Designing a minibinder against a DUF7041 domain

A histidine on one of the target's helices sits amid the starting interface, near a stretch of hydrophobic side chains and small glycines. The target is a DUF7041 domain-containing protein from Araneoidea, possibly just one domain of it, and the binder has 93 residues. Every structure and verdict here comes from computation, and no affinity has been measured.

Target sequence: MSEEESSPAANIARISVKVPPFWRANPEIWFSQMESQFVLAGITTEITKFHHVVSVLQPEELGIVGDIILNPPVVKPYTALRTRLCSQYAETEEQRLRGLIQGCSSVIVSLLVCYWR

Starting binder: SSSELAERILRRNGNPSPEQARIIRRVGRNIDRAEEEMSVELPEGYVRAVIRYFEAMREGRSEEERRSYDRLIDILYELREEIVERRLRRRAQ

In silico complex, binder last:
């Protein structure tokens, strides 16, 4: 009975709360993981997804989407969060990698990629 | 409603600035709108997110501005506590 707590049915009800911290380096992958958790938990509506995301964001991300959090759009508030965060960090990550490549030899870039894993 | 809780808390907190009161009322209305659309309550994470947002915005401000943010944050903590308590009461029904 108590050993059945980890059954798939019980785990589906709890899966939506096991989300890693936001990944600034690749927000698209982070949102893919969030969306997988939503599917497993049966979460489909924009407003429900919105509330799950805002409850796990860190202060830096909250600063980026503060206007959306304080005055959420009536239509597609989750999409607004996703779009803002993905576009904000996409250019920053590209610029960071471009600077490393321009300022480093190919050996150093290869080591950084291996270490990134 | 969370708008009613917000008004109650504003009365308890003496003389919040007009800007502080406007923000607290907006948070209450946003929670009511979300609960109306979802037909369930998920508001405590939202208020926590608003609190953490203002904690971040507080950095780099003058001493006077920081005190204003701190008072707003204190009121938001009280609102969060009331919302959590209401949710527990509704679950007990």
């Amino acid at each position: 009975m108590s050993e059945e707590e980890s059954s798939p049915a019980a785990n589906i009800a709890r899966i939506s709360v096991k989300v890693p911290p936001f990944w600034r380096a690749n927000p698209e992958i982070w949102f893919s993981q969030m969306e997988s958790q939503f599917v497993l938990a049966g979460i489909t509506t924009e407003i429900t997804k919105f509330h799950h995301v805002v409850s796990v964001l860190q202060p830096e991300e909250l600063g980026i989407v503060g206007d959306i959090i304080l005055n959420p759009p009536v239509v597609k508030p989750y999409t607004a969060l996703r779009t803002r965060l993905c576009s904000q960090y996409a250019e920053t990550e590209e610029q960071r990698l471009r600077g490393l490549i321009q300022g480093c030899s190919s050996v150093i870039v290869s080591l950084l990629v291996c270490y990134w894993r | 409603s969370s708008s009613e809780l917000a008004e109650r808390i504003l009365r308890r907190n003496g003389n919040p600035s007009p800007e502080q009161a406007r923000i607290i009322r907006r948070v209450g209305r946003n929670i009511d709108r979300a609960e109306e659309e979802m037909s369930v309550e998920l508001p405590e994470g939202y208020v926590r997110a608003v609190i953490r947002y203002f904690e971040a915005m507080r950095e780099g401000r003058s001493e006077e501005e920081r005190r204003s943010y701190d008072r707003l944050i204190d009121i938001l903590y009280e609102l969060r506590e009331e919302i959590v308590e209401r949710r527990l009461r509704r679950r007990a029904q």

Each design is made from, and compared with, the best one so far, called the parent. All edits are in the binder.

1. Problem: In binder helix 3, Tyr53 lies against the target's Leu62, Gly63, Gly66 and Leu70. What follows from tyrosine 53 to phenylalanine? Solution: The design ranks worse, and the parent stays. No reliable binding arrangement emerges. Only the hydroxyl is removed, so the ring alone seems insufficient here.

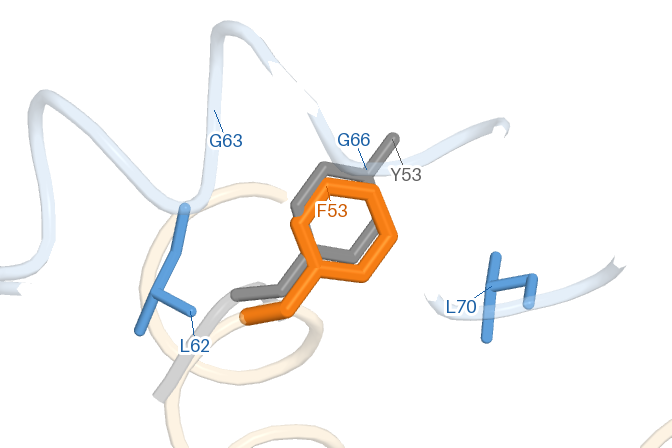
Tyrosine 53 to phenylalanine beside target Leu62, Gly63, Gly66 and Leu70, with the old side chain gray, the new one orange and the target blue. The close-ups each come from a single predicted structure, whose polar contacts are dashed; the text follows the consensus of the predictions, so the two can differ.

2. Problem: Arg33, in helix 2, touches target Val74. Tyr46, in helix 3, meets target His51 and Ile69 and hydrogen-bonds to the latter's backbone. How do arginine 33 to lysine and tyrosine 46 to phenylalanine fare? Solution: The pair comes out behind in the prediction, with its placement uncertain. Phenylalanine cannot donate that hydrogen bond, a plausible cost, though lysine may contribute too.

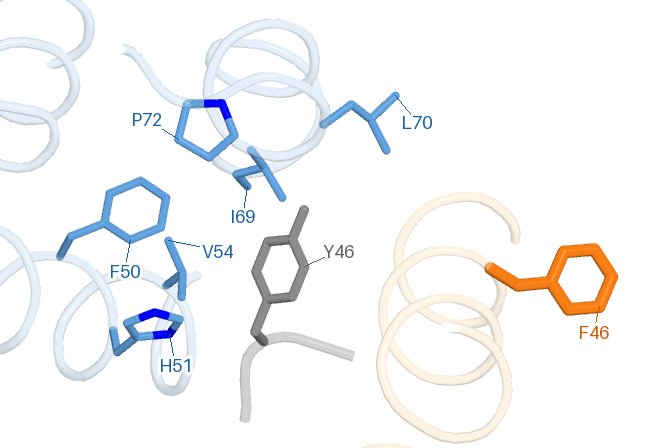
Tyrosine 46 to phenylalanine, overlaid on the parent's pose near target His51 and Ile69.

3. Problem: In helix 2, Asn30 hydrogen-bonds to the backbone of target Leu70, while Arg33 reaches target Val74. What do asparagine 30 to aspartate and arginine 33 to asparagine do? Solution: They are disfavored by the calculation, which finds no dependable pose. Aspartate lacks the amide donor and asparagine lacks arginine's reach, so either could be responsible.

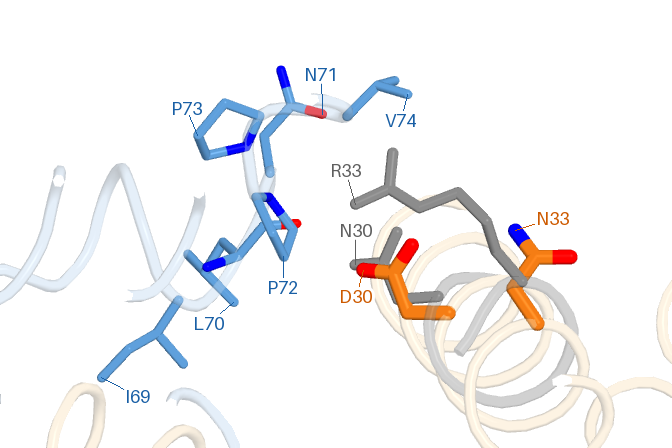
Asparagine 30 to aspartate and arginine 33 to asparagine, overlaid on the parent's pose near target Leu70 and Val74.

4. Problem: Arg26 and Arg33 of helix 2 rest against target Leu70 and Val74, respectively. What is the effect of arginine 26 to histidine with arginine 33 to leucine? Solution: Computed binding goes down, and the docking becomes doubtful. Long, charged side chains may suit this edge of the site, but the edits cannot be judged separately.

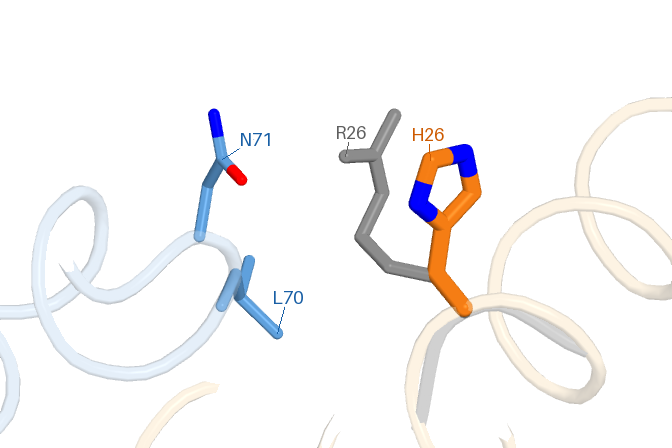
Arginine 26 to histidine, overlaid on the parent's pose near target Leu70 and Asn71.

5. Problem: Tyr46 contacts target His51 and Ile69, and Ala49, a turn along helix 3, touches target Val54. What about tyrosine 46 to phenylalanine with alanine 49 to leucine? Solution: The combination is predicted to be harmful, leaving no trustworthy complex to inspect. The missing hydroxyl is again a suspect, and leucine may crowd a space that fits a methyl group.

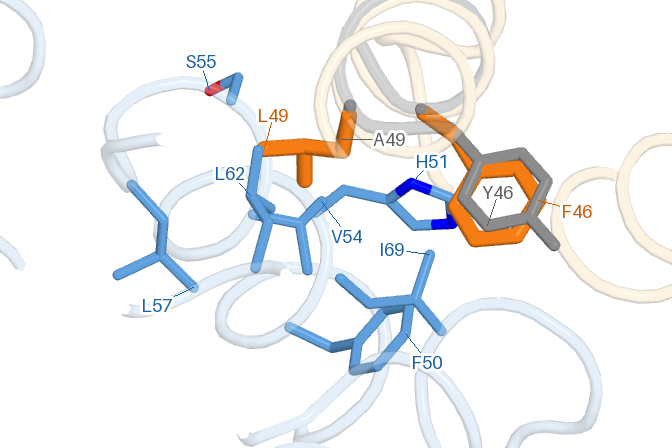
Tyrosine 46 to phenylalanine and alanine 49 to leucine, overlaid on the parent's pose near target His51, Val54 and Ile69.

6. Problem: Arg26 and Tyr53 both touch target Leu70, and Tyr53 also covers the target's glycines. How do arginine 26 to valine and tyrosine 53 to asparagine compare with the parent? Solution: The design ranks worse and cannot be placed with confidence. Together with design 1, this suggests that position 53 needs both ring and hydroxyl, although valine clouds the comparison.

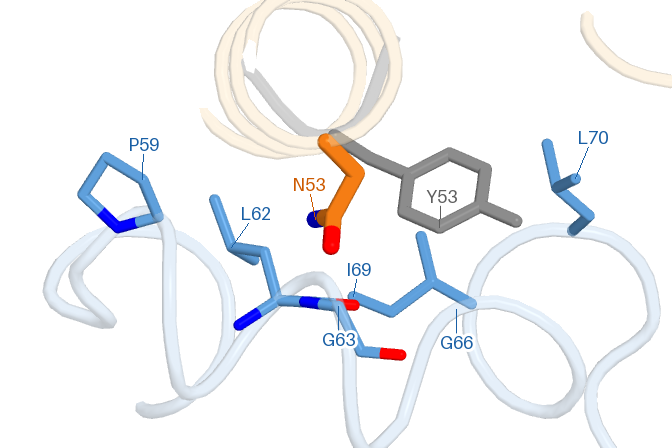
Tyrosine 53 to asparagine, overlaid on the parent's pose near target Leu62, Gly63, Gly66 and Leu70.

7. Problem: In helix 3, Tyr46 bonds to the backbone of target Ile69, and Phe54 leans on target Leu70. What comes of tyrosine 46 to tryptophan with phenylalanine 54 to serine? Solution: The calculation disfavors them, and the binding mode is unresolved. Tryptophan's donor sits differently on a bulkier ring, while serine gives up hydrophobic surface. Either might explain the decline.

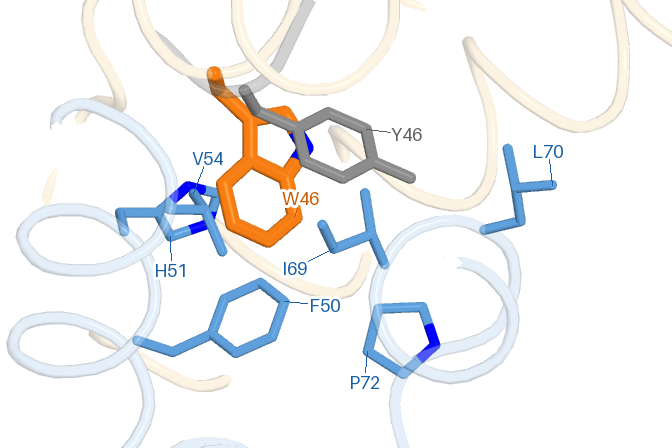
Tyrosine 46 to tryptophan, overlaid on the parent's pose near target His51, Ile69 and Leu70.

8. Problem: Asn30 hydrogen-bonds to the main chain of target Leu70. What does asparagine 30 to glycine do by itself? Solution: It comes out behind in the prediction, without a credible pose, so the starting binder remains the parent. Like aspartate, glycine has no side-chain donor, and it may also loosen helix 2.

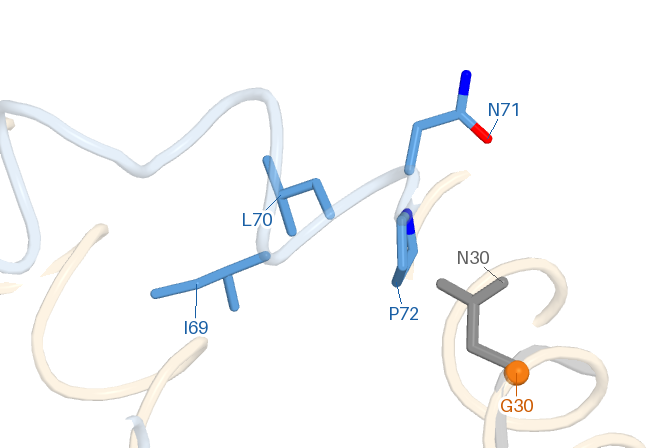
Asparagine 30 to glycine, overlaid on the parent's pose near target Leu70 and Pro72.

9. Problem: Val40, at the beginning of helix 3, has no lasting contact with the target. What happens with valine 40 to proline? Solution: Computed binding goes up sharply, and this design becomes the parent. Pro40 makes no steady contact either. Proline is often at home in a helix's first turn, and it may hold the neighboring interface residues in position.

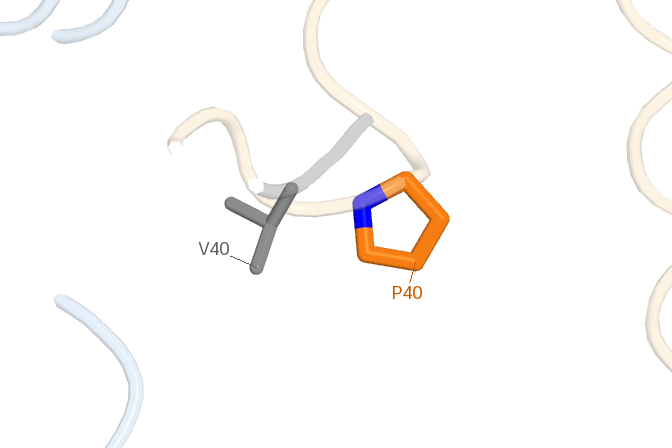
Valine 40 to proline, with the old binder overlaid on the new pose and no target residue close enough to draw.

10. Problem: Leu42, early in helix 3, sits against target His51 and His52. How does leucine 42 to aspartate fare? Solution: It ranks far worse and is dropped. Asp42 only grazes target His51, and the binder shifts. Its Asn30, Ala34 and Met38 lose contacts, while Tyr46 reaches target Pro72 and Arg52 bonds to the backbone of target Val54 and Ser55. A short, charged side chain probably covers the histidine rings poorly.

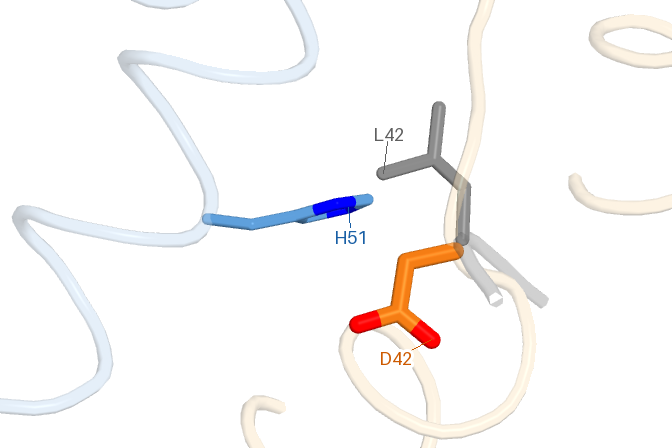
Leucine 42 to aspartate near target His51, with the old binder overlaid on the new pose.

11. Problem: Neither Ile9 in helix 1 nor Met57 in helix 3 touches the target consistently. What follows from isoleucine 9 to valine with methionine 57 to arginine? Solution: The pair is predicted to be helpful, and both edits are carried forward. Neither new residue settles against the target, so contacts do not explain the gain or show which edit matters.

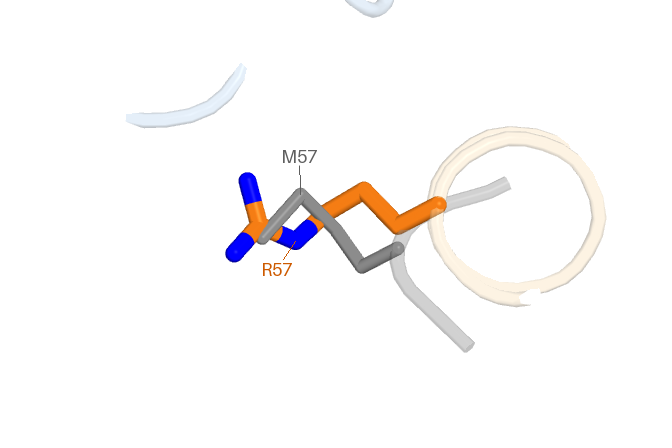
Methionine 57 to arginine, with no target residue close enough to draw.

12. Problem: Tyr46 now nestles against target Phe50, His51 and Ile69, keeping its bond to the Ile69 backbone. What does tyrosine 46 to threonine do? Solution: The design comes out far behind in the prediction and is discarded. Thr46 touches and hydrogen-bonds to target His51, but loses Phe50 and Ile69. A hydroxyl on so short a side chain apparently cannot replace tyrosine's reach and packing.

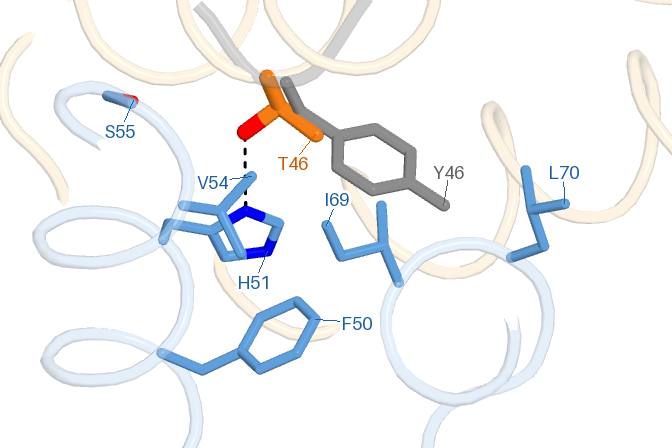
Tyrosine 46 to threonine near target Phe50, His51 and Ile69.

13. Problem: Pro43 in helix 3 and Arg87 in helix 4 lack steady target contacts. What is the result of proline 43 to alanine with arginine 87 to leucine? Solution: The calculation favors this design, which becomes the parent. Both positions still lack such contacts, but binder Arg52 now meets target Pro59, and Ala49 leaves target Val54. Alanine may make helix 3 more regular, though neither edit can claim the credit alone.

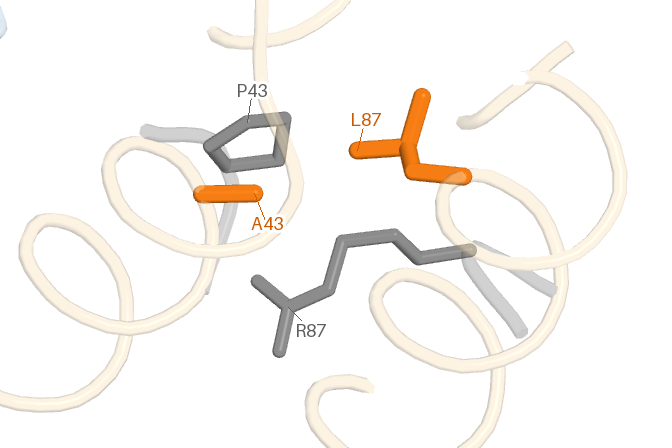
Proline 43 to alanine and arginine 87 to leucine, with no target residue close enough to draw.

14. Problem: Tyr46 retains its contacts with target Phe50, His51 and Ile69. How does tyrosine 46 to phenylalanine fare alone in this parent? Solution: Computed binding goes down steeply, no convincing pose remains, and the edit is rejected. This isolates the hydroxyl. Taken with the threonine and tryptophan designs, it suggests a need for a ring that delivers a donor precisely to the backbone of target Ile69.

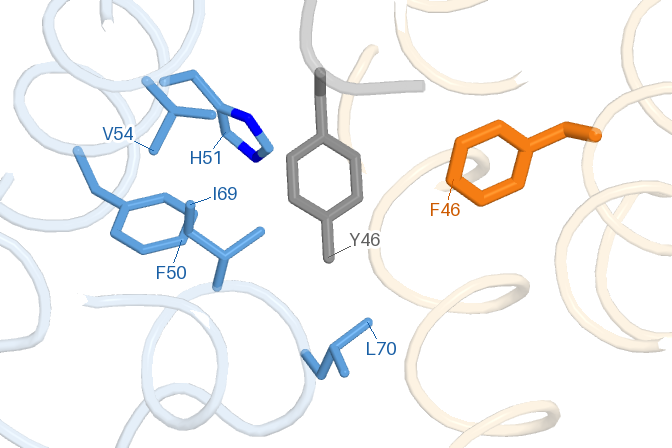
Tyrosine 46 to phenylalanine, overlaid on the parent's pose near target Phe50, His51 and Ile69.

15. Problem: Arg25 in helix 2 and Arg80 in helix 4 make no regular contact with the target. What about arginine 25 to alanine with arginine 80 to leucine? Solution: The pair is predicted to be harmless, ranking about level, and the parent stays. The new residues also lack steady contacts. Binder Tyr46 and Ala49 trade packing on target Ile69 and Leu62 for Val54, and Arg52 trades target Pro59 for a bond to the Ser55 backbone. These exchanges may roughly cancel.

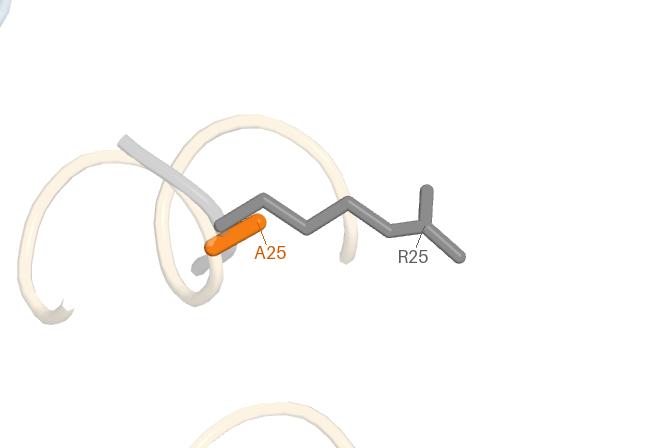
Arginine 25 to alanine, with no target residue close enough to draw.

16. Problem: Gly45 in helix 3 just brushes target Ser55, while Ser68 in helix 4 has no steady target contact. How do glycine 45 to alanine and serine 68 to alanine perform? Solution: They are strongly disfavored by the calculation, and the binder's position becomes uncertain. A methyl group at 45 may obstruct a close approach to the target, but an effect of Ala68 on the fold cannot be excluded.

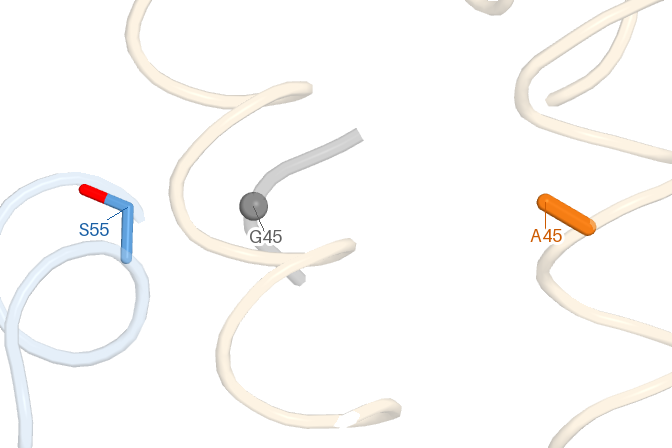
Glycine 45 to alanine, overlaid on the parent's pose near target Ser55.

The best overall is design 13, which ranks far better than the start and has a confidently predicted interface. It carries isoleucine 9 to valine, valine 40 to proline, proline 43 to alanine, methionine 57 to arginine and arginine 87 to leucine.

Final binder: SSSELAERVLRRNGNPSPEQARIIRRVGRNIDRAEEEMSPELAEGYVRAVIRYFEARREGRSEEERRSYDRLIDILYELREEIVERLLRRRAQ

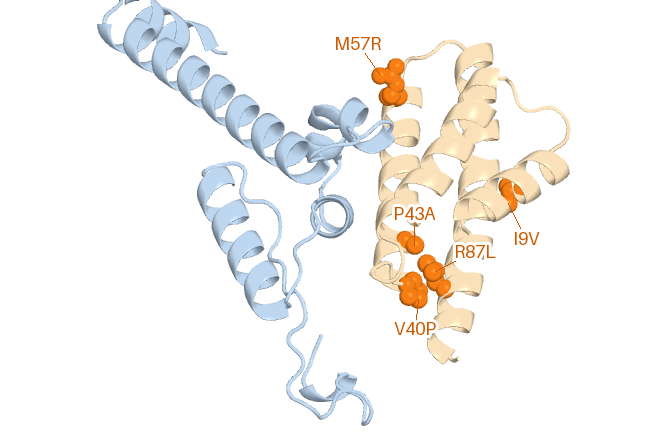
The final complex, with the target pale blue, the binder pale orange and side chains that differ from the start as orange spheres.

The predictions favor a binder whose helix 3 carries the core of the interface. Position 46 wants tyrosine, packed against target Phe50, His51 and Ile69 and bonded to the Ile69 backbone. Position 53 prefers tyrosine over target Gly63, Gly66 and Leu70, and position 42 prefers leucine to aspartate beside target His52. Binder Val50 and Phe54 add hydrophobic cover for target Leu70.

Around that core, the final model places binder Asn30 against target Pro72, Arg33 in hydrogen bonds with the backbone of target Pro72, Pro73 and Val74, and Glu37 in hydrogen bonds with target Thr45 and Thr48. Keeping the arginines at 26 and 33, Phe54, and small residues at 45 and 49 looks prudent, though these were changed only in pairs.

The calculations argue against removing either tyrosine hydroxyl, shortening residue 46, or putting aspartate at 42 or glycine at 30. The predicted gains all come from positions without steady target contacts, most clearly proline at 40, which suggests preserving the contact residues and refining the scaffold that holds them.